Biochemist: The target is the BH0430 protein from Halalkalibacterium halodurans: MTTIIFDMDGTLFQTDSVLEGALEKTFDYLRQTDRWQGETPIEQYLAILGAPMHVVWETIMPSASHEERQVADQAFWDFLLEEIRLDHGKLYPNVGKTLEELYQLGYDLYVASNGFMRYLQAIVDHYGFTSYLKDIYGADRFETASKTELVAKLVRDYRIEGGVMVGDRSSDLTAGADAKLVTIGCLYGYGTKDELDSADVLVEDISEIRSIVSQRLENHQKR

The starting nanobody, numbered sequentially along its chain, is: ELQLVESGGGLVQAGGSLTVSCAASGRILSIDASGWSRQAPGKERELVAVITRFGVTTYADTVKGRFTISRDNAKNTLYLQMNSLKPEDTAMYYCAAYESYLSPYDYWGQGTQVTVSG

Folding the sequences together gives this model.
Amino acid sequence: MTTIIFDMDGTLFQTDSVLEGALEKTFDYLRQTDRWQGETPIEQYLAILGAPMHVVWETIMPSASHEERQVADQAFWDFLLEEIRLDHGKLYPNVGKTLEELYQLGYDLYVASNGFMRYLQAIVDHYGFTSYLKDIYGADRFETASKTELVAKLVRDYRIEGGVMVGDRSSDLTAGADAKLVTIGCLYGYGTKDELDSADVLVEDISEIRSIVSQRLENHQKR
Amino acid sequence: ELQLVESGGGLVQAGGSLTVSCAASGRILSIDASGWSRQAPGKERELVAVITRFGVTTYADTVKGRFTISRDNAKNTLYLQMNSLKPEDTAMYYCAAYESYLSPYDYWGQGTQVTVSG
Repeated sequence: MTTIIFDMDGTLFQTDSVLEGALEKTFDYLRQTDRWQGETPIEQYLAILGAPMHVVWETIMPSASHEERQVADQAFWDFLLEEIRLDHGKLYPNVGKTLEELYQLGYDLYVASNGFMRYLQAIVDHYGFTSYLKDIYGADRFETASKTELVAKLVRDYRIEGGVMVGDRSSDLTAGADAKLVTIGCLYGYGTKDELDSADVLVEDISEIRSIVSQRLENHQKR
Repeated sequence: ELQLVESGGGLVQAGGSLTVSCAASGRILSIDASGWSRQAPGKERELVAVITRFGVTTYADTVKGRFTISRDNAKNTLYLQMNSLKPEDTAMYYCAAYESYLSPYDYWGQGTQVTVSG
């Protein structure tokens, strides 16, 4: 049995495709409930794009209390899921076809992601991947403190003896290597080439992994 | 296994300047966003400055024009240059590295004390 573990953000799903829409709806809600006046601070948001949402809230809502920022954060997550369900998000090219092909070839497919479970589930449900995946390990599922711990738990829980970790960031590669998985770095995601230079293999499109996985895992098993 | 270690804090007179720095055991400070927060006694921790992996900087209104965040990627070190210091800048200053914008995983240092005497 051959295992492939995928990251979600920057590997399968273009996360930034839903962020601005969710932000605009969040501030519409805050205006409707008299918690915000004026335009959505989109220029301030874009200036800090890539920071965690709690840093974003402190930056674009500096006069708000902690409690008021929590209201914004909760609304944002709700609207983010709505953006996904409305088909406003985007997969990377060839993701759907590649997952289907790997599933049909008999690979066991998993997601291990720093995203929250309800976010990951919304993506998987919307794009129809639910039946292809054996399981989804999100950051809030098991009280893990890092991607490395999350992947290690997945490997242990399913008694994975060998496999592949596919991701676009150094944390994916570190997690895969520490779990003794073959690592594939995705150059099309959010990481830079320098960040990914420790990967066993680099790809520019997810469709390239089918032949890599077949050759790498088949050769390992014959030994 | 990632470690963030702040240094350079101390006592300074009002109107003076001080630079605090943060050394990382890896490249985490340059891969995503990183920054400085501070906590005065009896207050909540507050964001001071952020720098993204693309070098874009943002500052709290209370420090704009006085503080400058910078990063030396070759040394894996983050800096905060603090000028025109005021007694209300007295706080424990913490370095942070952020793994991803939707991730709950943040890395924090132990902090370095900055005390501004009036």

Structural biologist: All the structures and outcomes here are computed predictions, untested by experiment.

Biochemist: Is complex formation favoured or disfavoured by I31F with S103T?

Structural biologist: Neither, by prediction, so the start remains the running best. In CDR1, Ile31 lies against the target's Glu195 and hydrogen-bonds through its backbone to Arg169. Phe31 only grazes that arginine, but the binder's Ser30 picks up the bond, perhaps compensating. In CDR3, Thr103 keeps serine's contact with target Asn114 and adds a hydrogen bond to its backbone.

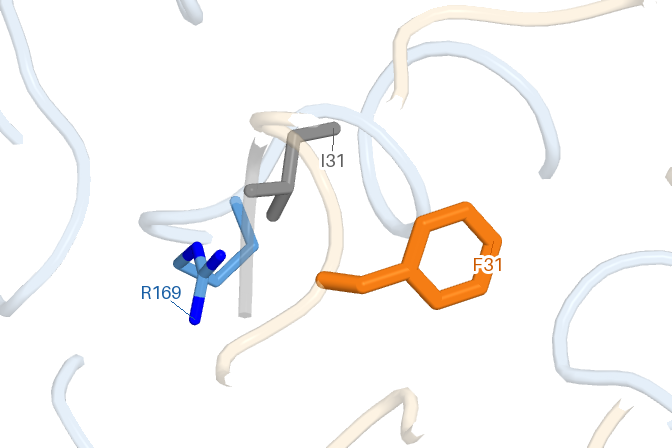
I31F near target Arg169, with the old binder laid onto the new pose, the old side chain gray, the new one orange and target residues blue. In every panel, a dashed line is a polar contact in that particular model; some don't hold up in repeat predictions, and the text doesn't count them.

Biochemist: How would you describe the impact of Y98R on binding?

Structural biologist: Strongly negative in the prediction, so Tyr98 stays. This CDR3 ring rests on the target's Pro52, His54 and Val55, a largely nonpolar patch that probably suits a flexible, charged side chain poorly. The arginine variant cannot be placed reliably, so its contacts are unknown.

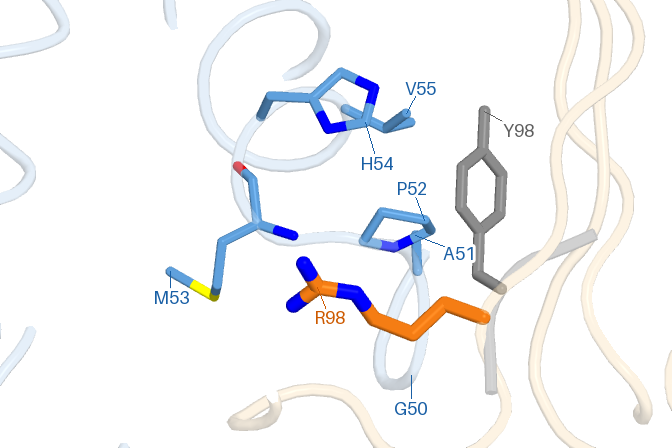
Y98R beside the target stretch from Gly50 to Val55.

Biochemist: Would the Y101P variant outcompete the running best?

Structural biologist: Yes, it is predicted to, and it becomes the running best. Tyr101 in CDR3 touches the target's Thr15, Leu19, Gly50 and Ala51. Proline keeps only Gly50 of these, but forms a backbone-to-backbone hydrogen bond with target Met53, while the binder's Leu102 reaches target Leu80. Shedding the bulky ring may let the loop sit better.

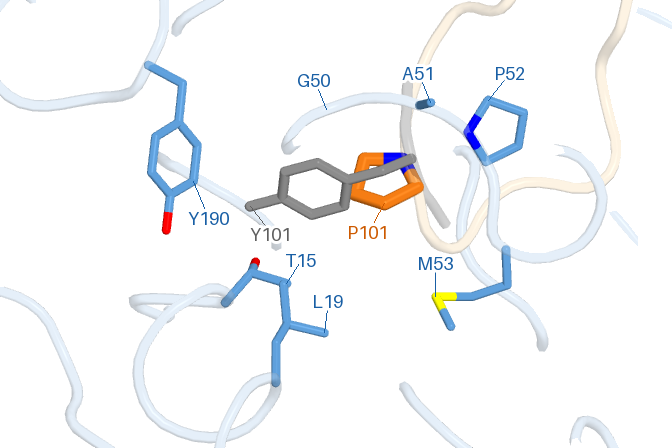
Y101P with target Thr15, Leu19, Gly50, Ala51 and Met53.

Biochemist: Does S100R sacrifice binding strength?

Structural biologist: Yes, predicted strength falls, and Ser100 stays. This CDR3 serine just brushes the target's Gly50 and Pro52. No dependable pose emerges with arginine, so a lack of room for it is only an inference.

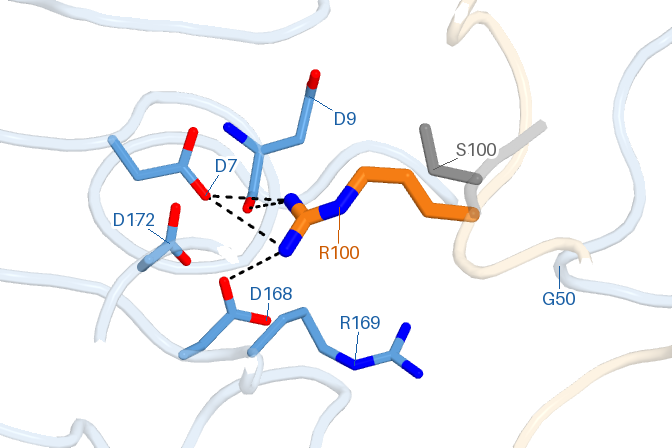
S100R with target Asp7, Asp9, Gly50, Asp168, Arg169 and Asp172.

Biochemist: Tell me whether L102F raises binding.

Structural biologist: It doesn't; it lowers predicted binding, so Leu102 stays. This CDR3 leucine nestles among the target's Thr15, Leu19, Trp77, Leu80 and Tyr119. Phenylalanine trades Tyr119 for target Met53, and elsewhere the binder's Arg27 loses a salt bridge to target Asp197. This mostly hydrophobic pocket seems to fit a branched chain better than a larger, flat ring.

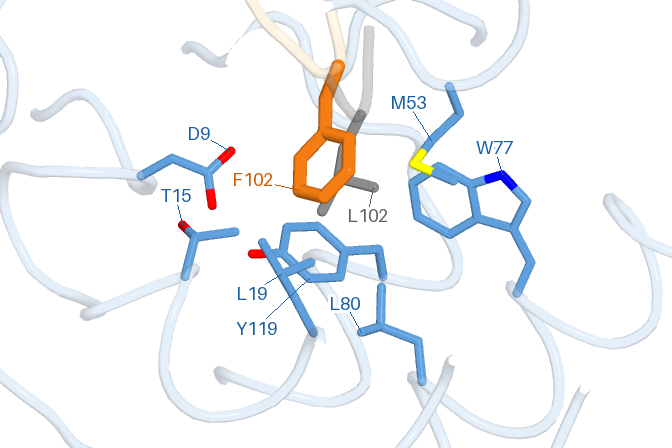
L102F among target Leu19, Met53, Trp77, Leu80 and Tyr119.

Biochemist: Do S100Y and P101I together weaken or strengthen the binder's grip?

Structural biologist: They weaken the modelled grip, and neither is kept. Tyr100 reaches the target's Asp9, while Ile101 exchanges Gly50 for target Leu19, Ala51, Pro52 and Met53, retaining the backbone bond. However, the binder's Leu102 loses Leu19, and its Ser103 loses a hydrogen bond to target Asn114. Added bulk may displace the loop, though neither substitution can be blamed alone.

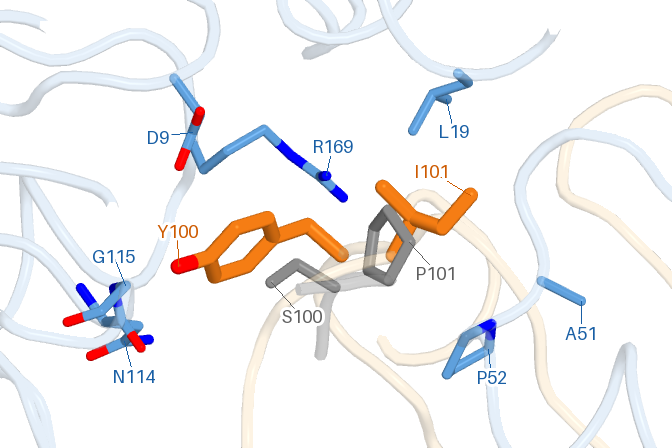
S100Y and P101I with target Asp9, Leu19, Ala51, Pro52 and Asn114.

Biochemist: Does P101N favour or disfavour complex formation?

Structural biologist: Neither; predicted formation is about the same, and Pro101 stays. Like proline, asparagine lies against the target's Gly50 and bonds backbone to backbone with Met53, and it adds a similar bond to Gly50. That suggests compactness matters more here than proline's rigidity.

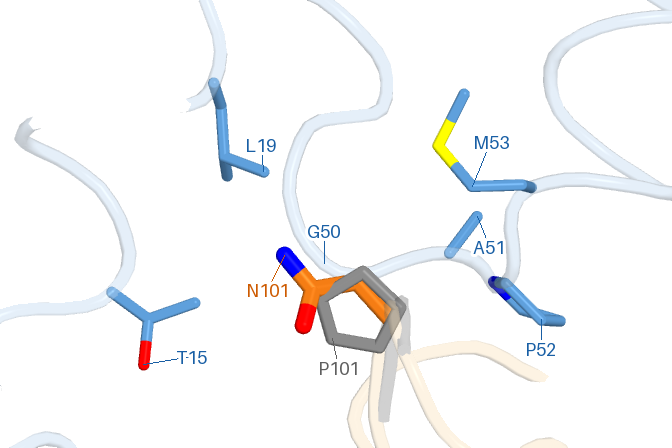
P101N with target Thr15, Leu19 and Gly50 through Met53.

Biochemist: What impact does I31L have on binding?

Structural biologist: A negligible one, by prediction, so Ile31 stays. In the running best, this CDR1 residue only skims the target's Arg169, and leucine does likewise. Swapping similar side chains at so light a contact presumably changes little.

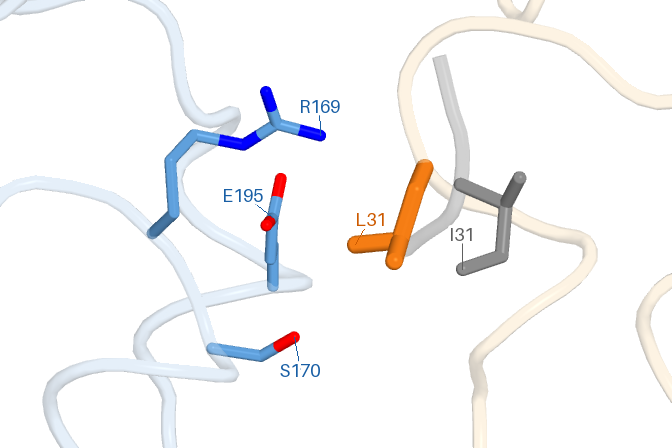
I31L near target Arg169, Ser170 and Glu195.

Biochemist: Would the D106E variant outcompete the running best?

Structural biologist: Yes, by a wide predicted margin, and it takes over. Both acids hydrogen-bond from CDR3 to the target's His54. With glutamate, the binder's framework Leu47 gains contact with target Val55 and a backbone hydrogen bond to Glu58, although packing on His54 and the binder's Pro101 backbone bond are lost. The longer side chain may let the nanobody settle differently, but the contacts don't fully explain so large a gain.

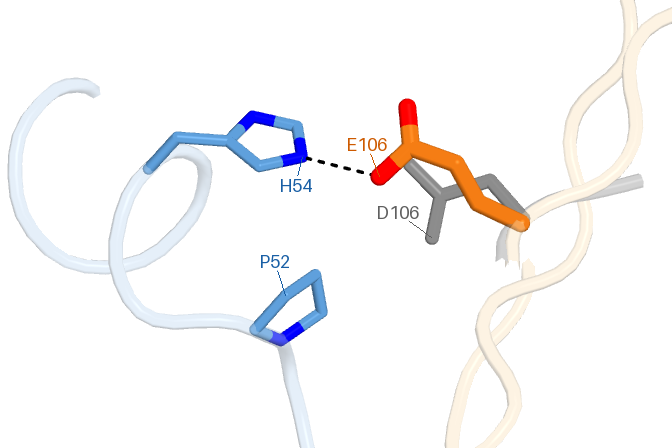
D106E beside target Pro52 and His54.

Biochemist: Does V56I cost any binding strength?

Structural biologist: No, computed strength is preserved, and the running best keeps Val56. Either CDR2 side chain leans on the target's Ala47, and the extra carbon finds no new partner.

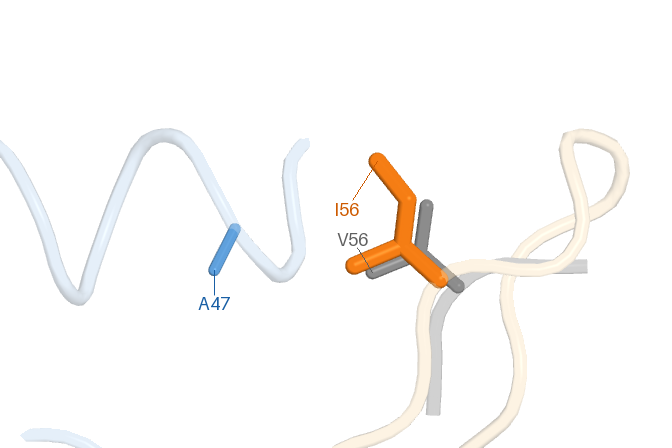
V56I beside target Ala47.

Biochemist: Does R53N with Y98L raise binding?

Structural biologist: It doesn't; predicted binding drops sharply, and both are set aside. Arg53 in CDR2 sits near the target's like-charged Arg169, but also hydrogen-bonds to its Tyr190 backbone and forms a salt bridge with its Glu195. The shorter, neutral asparagine makes neither bond. Leu98 keeps target Pro52 but loses Val55. Either substitution, or both, could be responsible.

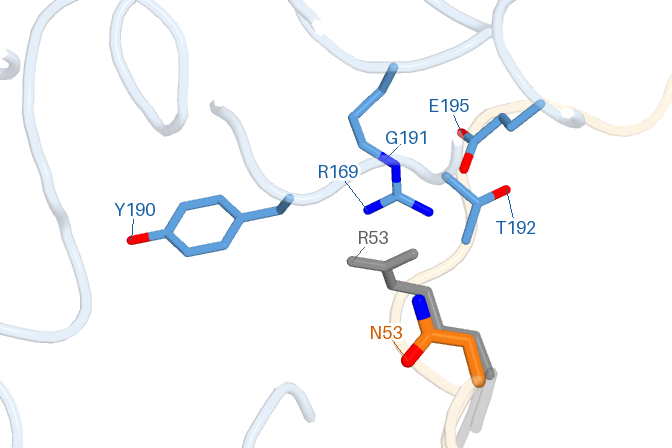
R53N with target Arg169, Tyr190 and Glu195.

Biochemist: Do L29I and S100G weaken or strengthen the grip?

Structural biologist: They greatly strengthen the predicted grip, giving a new running best. Position 29 in CDR1 only grazes target Arg169 either way. Gly100, like serine, lightly touches the target around Gly50 and Pro52. Glycine might ease a tight turn in CDR3, but the contacts don't account for the gain, and neither substitution is isolated.

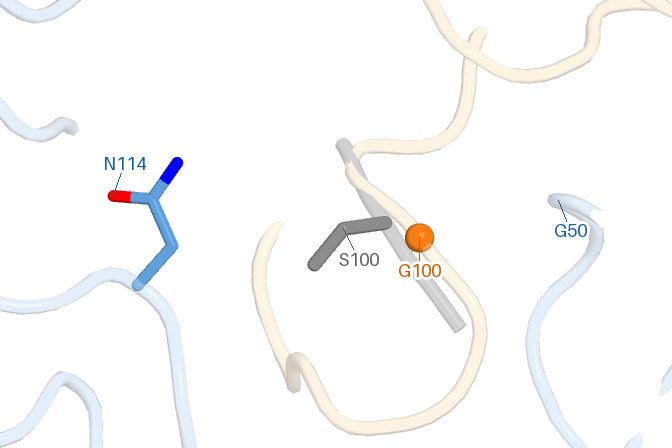
S100G near target Gly50 and Asn114.

Biochemist: Is complex formation favoured or disfavoured by L102E?

Structural biologist: Heavily disfavoured in the prediction, so Leu102 stays. Glutamate still touches the target's Trp77 and Tyr119, but loses Leu19, Leu80 and a backbone bond with Phe116. It also comes close to target Asp9. Burying a negative charge in a greasy pocket beside another acid is probably costly.

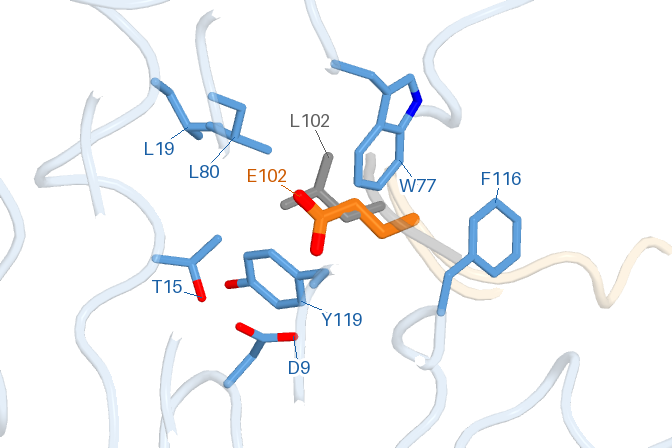
L102E among target Asp9, Leu19, Trp77, Leu80, Phe116 and Tyr119.

Biochemist: How would you describe the impact of I29S with V56N?

Structural biologist: Positive for predicted binding, and both join the running best. Ser29 gives up isoleucine's faint touch on target Arg169 and has no stable partner, while Asn56 only skims target Ala47, where valine rests against it. Polar residues may suit these peripheral sites, but the contacts show neither why the pair helps nor which matters.

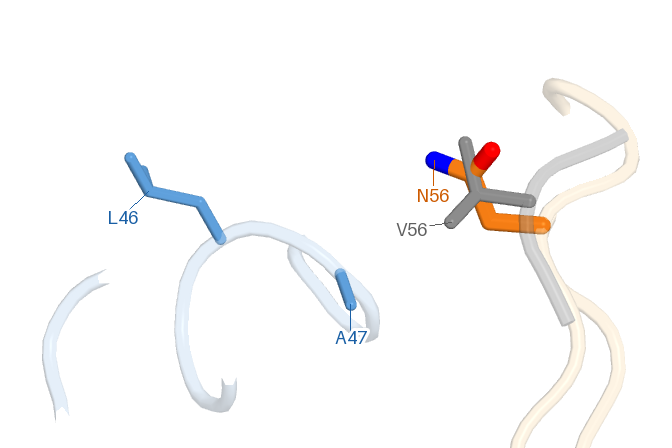
V56N near target Leu46 and Ala47.

Biochemist: Would the V50F variant beat the running best for the target?

Structural biologist: No, it is expected to lose, so Val50 stays. This CDR2 valine makes only glancing contact with the target's Ile48 and Val55. Phenylalanine presses on both and on target Ala51, but the binder's Ala33 loses Ala51 and its Thr58 loses target Thr59. The ring may wedge its neighbours away.

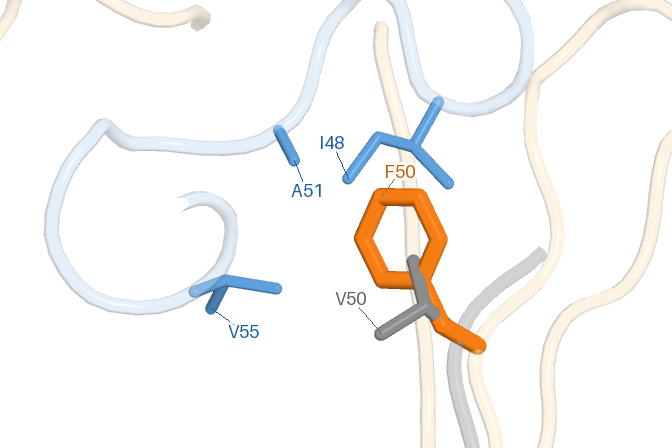
V50F with target Ile48, Ala51 and Val55.

Biochemist: Which design ranks best overall?

Structural biologist: The one carrying L29S, V56N, S100G, Y101P and D106E. It has a confidently modelled interface and is predicted to bind far better than the start: ELQLVESGGGLVQAGGSLTVSCAASGRISSIDASGWSRQAPGKERELVAVITRFGNTTYADTVKGRFTISRDNAKNTLYLQMNSLKPEDTAMYYCAAYEGPLSPYEYWGQGTQVTVSG

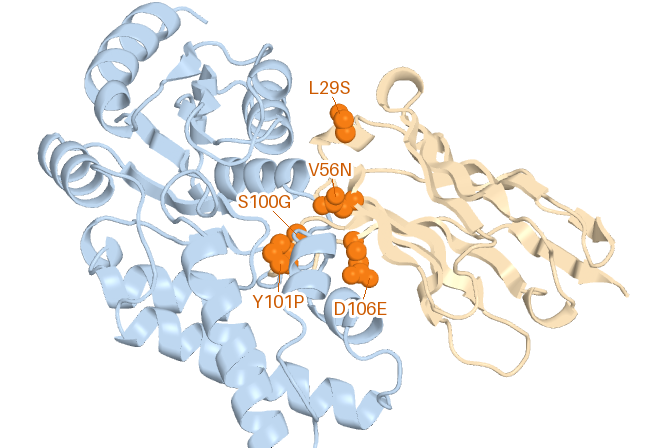
The final complex, with the target pale blue, the binder pale orange and side chains that differ from the start as orange spheres.

Biochemist: So what does this target want from a binder?

Structural biologist: The predictions favour an interface carried by CDR3: tyrosine at 98 against the target's Pro52 and Val55, leucine at 102 in the hydrophobic pocket, and glutamate rather than aspartate at 106 for target His54. They prefer compact proline or asparagine to tyrosine at 101, and a small residue at 100, though glycine's benefit appears only in a pair. The binder's Pro104 and Tyr105 add contacts around target Ala139, but are never varied.

Outside CDR3, the binder's Asp32 pairs with target Arg169, and its Arg53, probably worth keeping, bonds to the backbone of target Tyr190. Binder positions 29, 31 and 56 tolerate change, with polar residues favoured jointly at 29 and 56. The predictions argue against arginine at 98 or 100, an acid or aromatic ring at 102, and bulk at 50, where new contacts come at the expense of neighbouring ones.